Engineer: The site on this bacterial ribosomal subunit interface protein mixes exposed strand backbone, charged side chains and leucines on a neighbouring helix. A binder has to cover the greasy parts while replacing the water it strips from the polar ones. Our candidate is a nanobody.

The target sequence is: MIIQVNTDSSIENDDSLTAHVESVVEKALGRFSEKITRVEVHLHDENAHKPGDHDKRCVLEVRLAGLQPQAVTEHADTAHKSIAGACDKMKSLLDSLLGRLNKH

The starting nanobody is: EVQLVESGGGVVQPGRSLRLSCAASGFSIRDYYMHWVRQAPGKGLEWIGNIGPLGNTYYNPSLKSLVTISRDDSTNTLYLQMNSLRAEDTAIYYCARSLIQIGLDLDEAGMDYWGKGTLVTVSS

Analyst: Every structure and outcome here is a computed prediction, and none has been checked by experiment. Numbering runs sequentially along each chain, without an antibody scheme. Each edit is made to the best nanobody so far, which we call the reference.

Engineer: What does p.Gly110Leu do in CDR3?

Analyst: The design ranks higher and becomes the reference. Glycine has no lasting contact with the target, whereas leucine rests against the target's Arg100. Arginine has a hydrocarbon stem as well as a charge, which may explain why a nonpolar neighbour suits it.

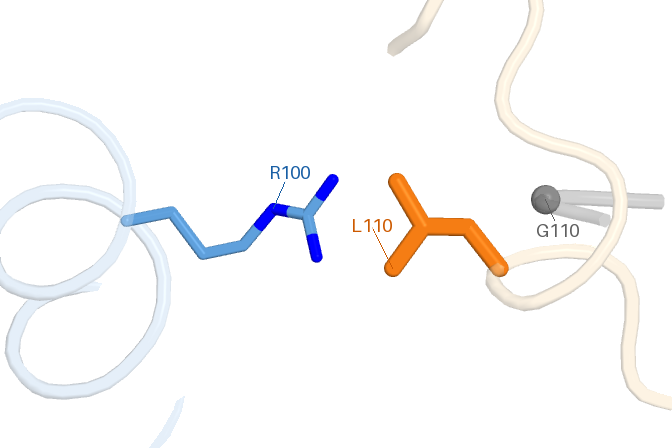
The p.Gly110Leu edit beside target Arg100, with the old residue gray, the new one orange and the target blue. Throughout, dashed lines are the polar contacts of just the one model drawn; a bond that most other predictions lack is treated as absent in the text.

Engineer: And p.Asp31Gln, in CDR1?

Analyst: It ranks far lower. Aspartate forms a salt bridge with the target's Arg57, hydrogen bonds to its His75, and meets its Thr73 through packing and a backbone hydrogen bond. With glutamine, the model cannot place the nanobody reliably, so blaming the lost charge is only an inference.

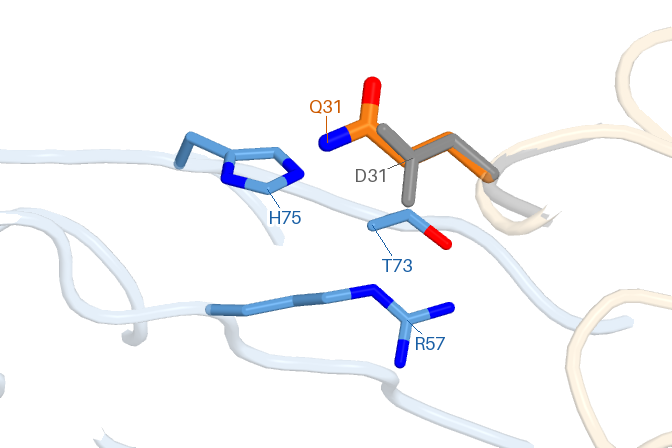
The p.Asp31Gln variant laid onto the reference pose, with target Arg57, Thr73 and His75.

Engineer: How does p.Gln101Val fare in CDR3?

Analyst: By the model, it is far less likely to bind. Valine keeps glutamine's packing against target Gln68 and its backbone hydrogen bond to Gln70. Elsewhere, binder Tyr33 gains a hydrogen bond to the target's Pro69 backbone and binder Ile102 meets target Leu97, but binder Pro53 loses its backbone bond to target Arg57. These mixed changes don't readily explain so large a drop.

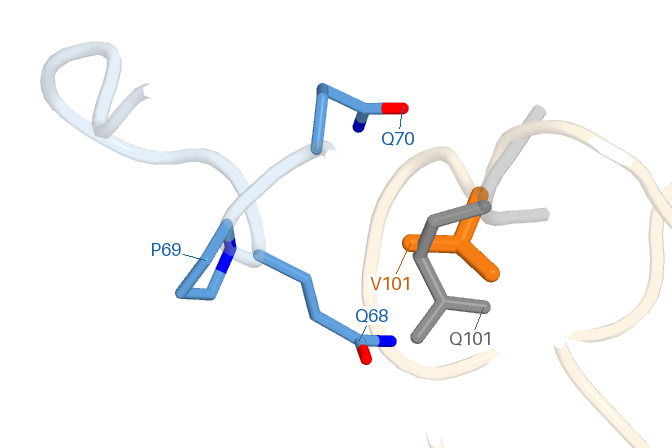
The p.Gln101Val edit with target Gln68, Pro69 and Gln70.

Engineer: What about p.Tyr33Gln in CDR1?

Analyst: That design is inferior by the score. Tyrosine hydrogen bonds to the backbone of target Ala71, a residue that glutamine only grazes, probably for lack of reach. A new hydrogen bond between binder Gln101 and target Gln68 does not appear to compensate.

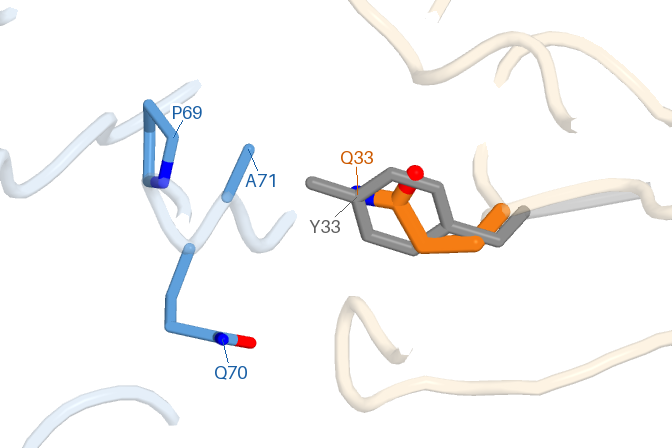
The p.Tyr33Gln edit with target Pro69, Gln70 and Ala71.

Engineer: In CDR2, what comes of p.Leu54Ile?

Analyst: It ranks lower. Both isomers lie against the target's His42, Val59 and Glu61, but neighbouring binder Pro53 loses its backbone hydrogen bond to target Arg57. Isoleucine branches closer to the main chain and may nudge the loop out of position.

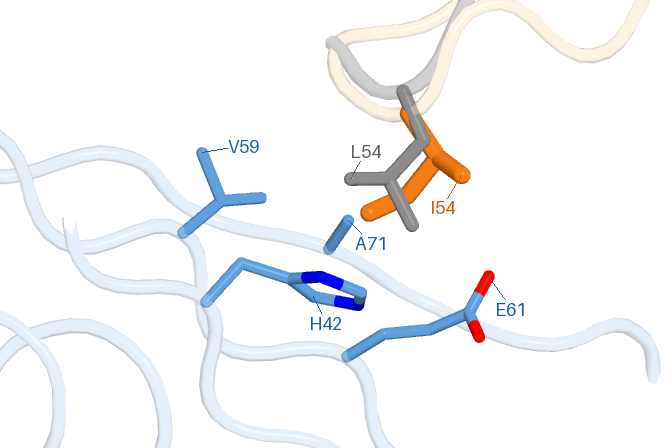
The p.Leu54Ile edit with target His42, Val59, Glu61 and Ala71.

Engineer: What happens with p.Gln101Asn?

Analyst: The design is superior by the score, so Asn101 joins Leu110 in the reference. The shorter amide gives up packing against target Gln68, keeps the backbone bond to Gln70 and adds a hydrogen bond to the Pro69 backbone. Binder Tyr33 also settles against target Ala71. Removing a methylene seems to line the amide up with the target's main chain.

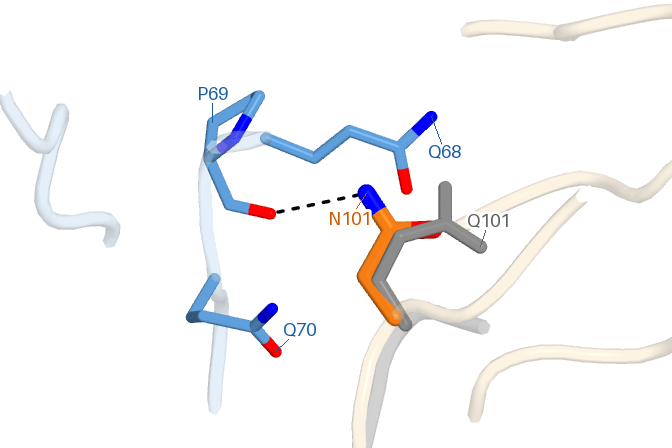
The p.Gln101Asn edit with target Gln68, Pro69 and Gln70.

Engineer: How does p.Asp31Ser compare?

Analyst: It ranks far below the reference. Serine still touches target Thr73, but the salt bridge to Arg57 and the hydrogen bond to His75 are gone. A short, neutral hydroxyl is apparently no substitute for the carboxylate.

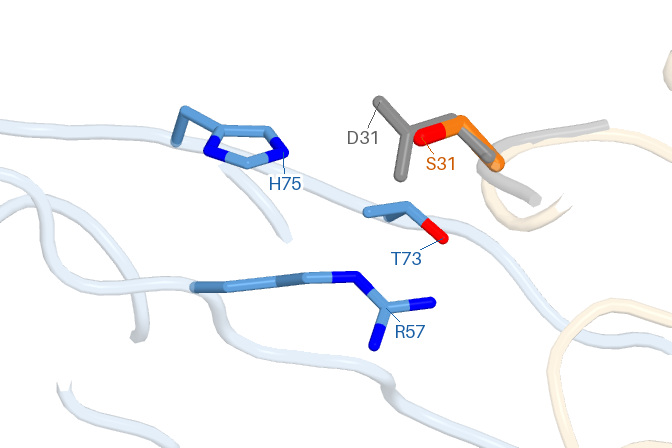
The p.Asp31Ser edit with target Arg57, Thr73 and His75.

Engineer: And p.Ile100Asp, in CDR3?

Analyst: Binding becomes less likely, by the model. Like isoleucine, aspartate contacts Leu93 on the target's helix, and it adds a salt bridge to target Arg100. The cost of pulling water off a charge beside a leucine plausibly outweighs that new pairing.

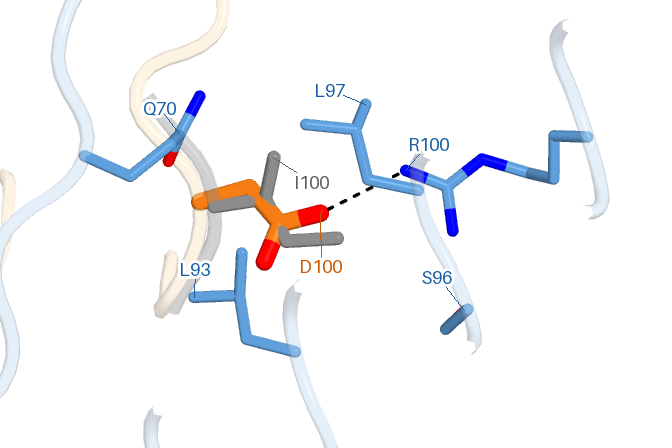
The p.Ile100Asp edit with target Gln70, Leu93, Ser96, Leu97 and Arg100.

Engineer: What does p.Leu110Asp do?

Analyst: It ranks about level, and the reference keeps leucine. Packing against target Arg100 gives way to a salt bridge with it, while binder Ile100 picks up contact with target Leu97. This arginine seems about equally well served by a nonpolar or an acidic partner at position 110.

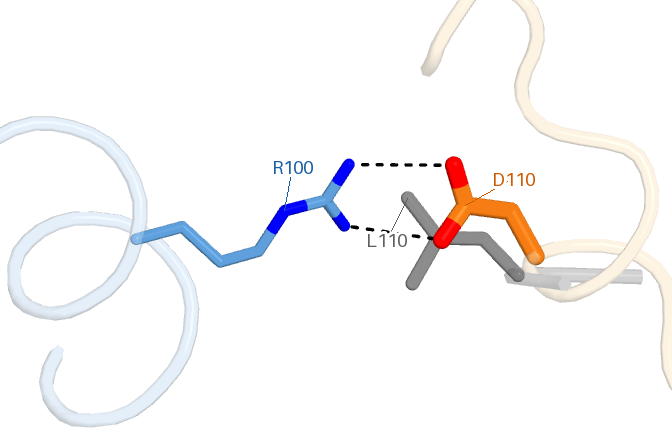
The p.Leu110Asp edit with target Arg100.

Engineer: Where does p.Asn101Met land?

Analyst: Lower than the reference. Methionine retains the backbone bond to target Gln70 and leans on Gln68, but loses the hydrogen bond to the Pro69 backbone. Its side chain has no donor, and the added packing seems a poor exchange.

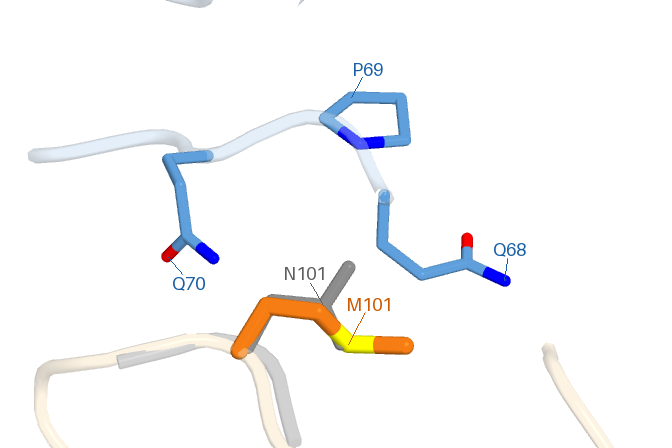
The p.Asn101Met edit with target Gln68, Pro69 and Gln70.

Engineer: What about p.Asp31Trp?

Analyst: It is far inferior by the score. No trustworthy arrangement of the complex emerges, so there are no new contacts to describe. A bulky, neutral indole presumably cannot reproduce aspartate's fit with target Arg57, Thr73 and His75.

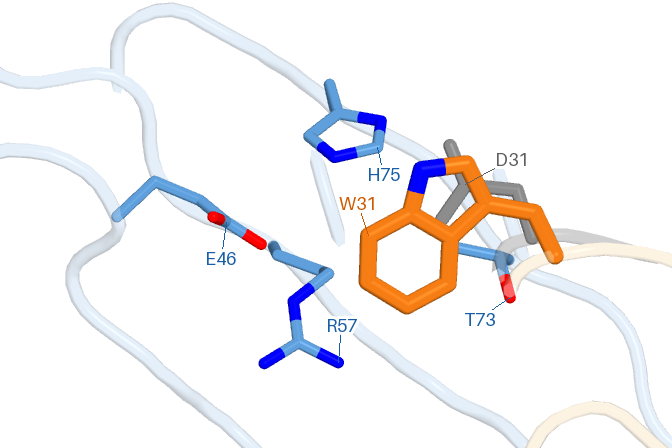
The p.Asp31Trp edit with target Glu46, Arg57, Thr73 and His75.

Engineer: And p.Asn101Ser?

Analyst: The model makes this design far less likely to bind. The backbone bond to target Gln70 persists, but serine hydrogen bonds to Gln68 instead of the Pro69 backbone. The choice of partner may matter, though that alone doesn't explain why serine falls further than methionine.

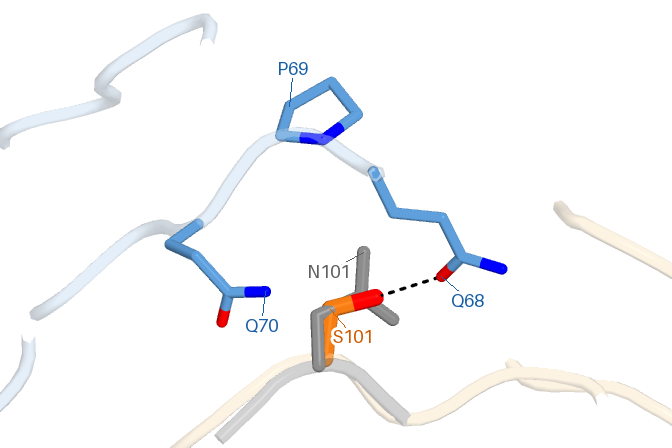
The p.Asn101Ser edit with target Gln68, Pro69 and Gln70.

Engineer: How does p.Tyr33Asn fare?

Analyst: It ranks lower. Tyrosine's packing and hydrogen bond at target Ala71 dwindle to a faint touch, and binder Asn101 loses its bond to the target's Pro69 backbone. Binder Asn50 gains a hydrogen bond to target Gln68, and binder Pro53 and Ile100 gain packing with target Val59 and Leu97, respectively. Still, as with glutamine, an amide seems unable to match tyrosine's reach.

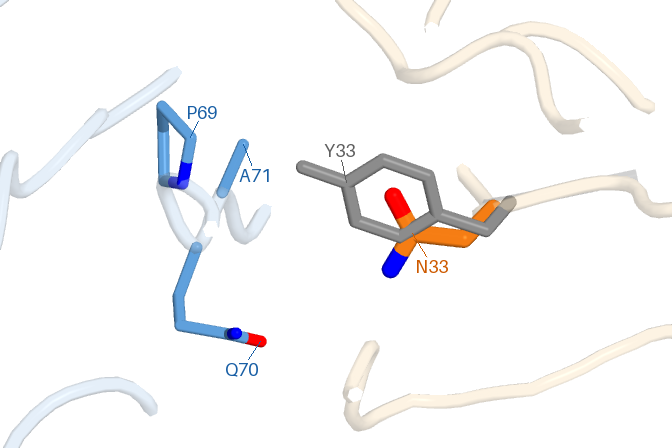
The p.Tyr33Asn edit with target Pro69, Gln70 and Ala71.

Engineer: What comes of p.Asp31Tyr?

Analyst: The design ranks far lower. Its position on the target is too uncertain to say what replaces aspartate's contacts with Arg57, Thr73 and His75. Tyrosine can hydrogen bond, but it adds bulk and lacks the negative charge that this spot appears to need.

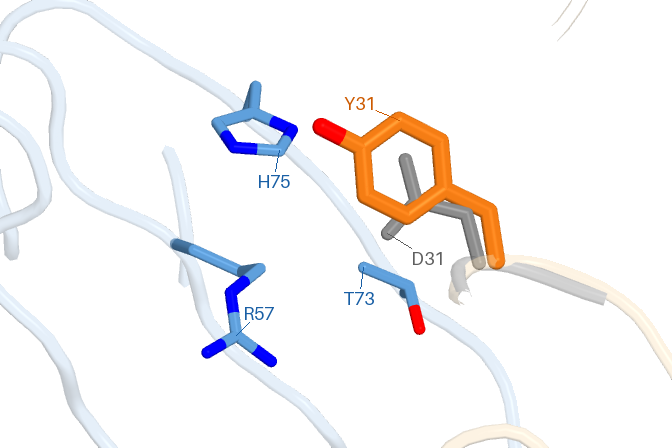
The p.Asp31Tyr edit with target Arg57, Thr73 and His75.

Engineer: And p.Asp31Glu?

Analyst: It is inferior by the score, though less severely than the neutral replacements. Glutamate keeps the packing with target Thr73 and the hydrogen bond to His75, yet loses the Arg57 salt bridge. Binder Arg30 also loses its backbone bond to that arginine. The extra methylene probably misplaces the carboxylate, suggesting that length matters alongside charge.

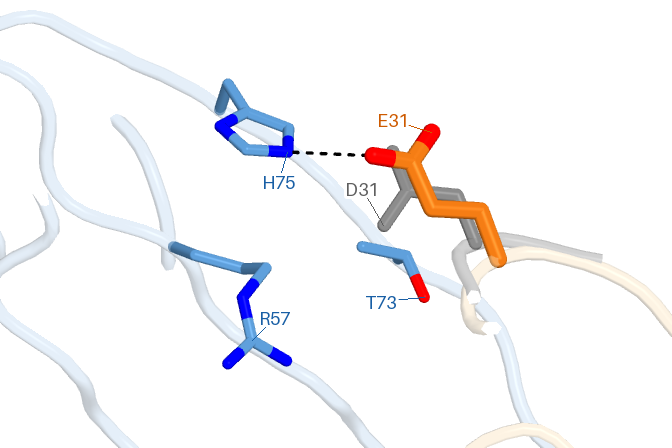
The p.Asp31Glu edit with target Arg57, Thr73 and His75.

Engineer: What does p.Pro53His do in CDR2?

Analyst: This design is more likely to bind, by the model, and becomes the reference. Proline only rests against target Ala71. Histidine packs against both Ala71 and Val72, hydrogen bonds to the Ala71 backbone and to Thr73, and makes a backbone hydrogen bond to Arg57. Its flat ring can donate and accept hydrogen bonds, which likely suits an exposed strand better than proline's nonpolar ring.

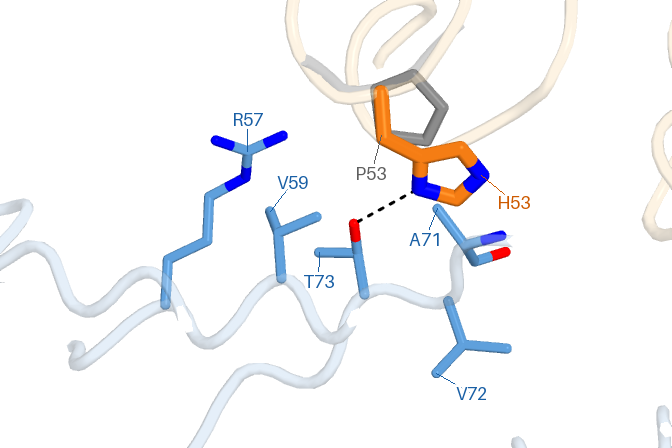
The p.Pro53His edit with target Arg57, Val59, Ala71, Val72 and Thr73.

Engineer: Which design is best overall?

Analyst: The one combining p.Gly110Leu, p.Gln101Asn and p.Pro53His. It ranks far higher than the start, and its interface is predicted with confidence.

Its sequence is: EVQLVESGGGVVQPGRSLRLSCAASGFSIRDYYMHWVRQAPGKGLEWIGNIGHLGNTYYNPSLKSLVTISRDDSTNTLYLQMNSLRAEDTAIYYCARSLINIGLDLDEALMDYWGKGTLVTVSS

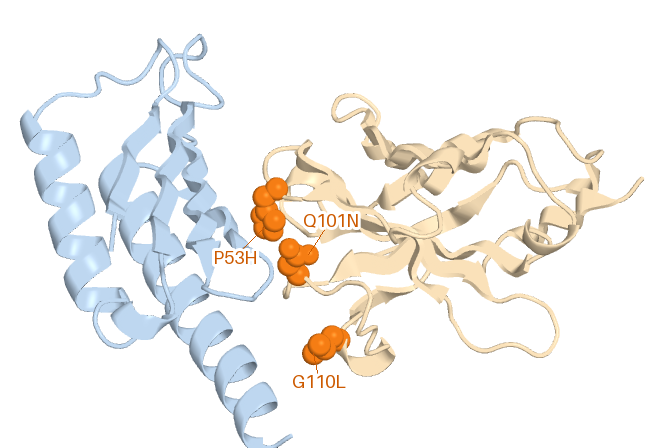
The whole final complex, with the target pale blue, the binder pale orange, and the edited His53, Asn101 and Leu110 side chains as orange spheres.

Engineer: So what does this target want from a binder?

Analyst: Along the target's strands and adjoining loop, the predictions favor precisely placed polar groups. Binder position 31 needs a short acid facing target Arg57 and His75, while binder Arg30, never varied, pairs with target Glu46. The target's backbone from Pro69 to Ala71 is best met by a long aromatic donor at binder position 33, a polar ring at 53 and a short amide at 101.

Around these, the predictions favor leucine at 54 against target Val59 and a nonpolar side chain at 100 against target Leu93. At 110, either leucine or aspartate can engage target Arg100, which also forms a salt bridge with binder Asp107 in the final design.

They argue against neutralizing or lengthening the binder's Asp31, swapping Tyr33 for a shorter amide, putting valine, serine or methionine at 101, using isoleucine at 54, or placing an acid at 100. A new salt bridge or hydrogen bond has to be weighed against what it displaces.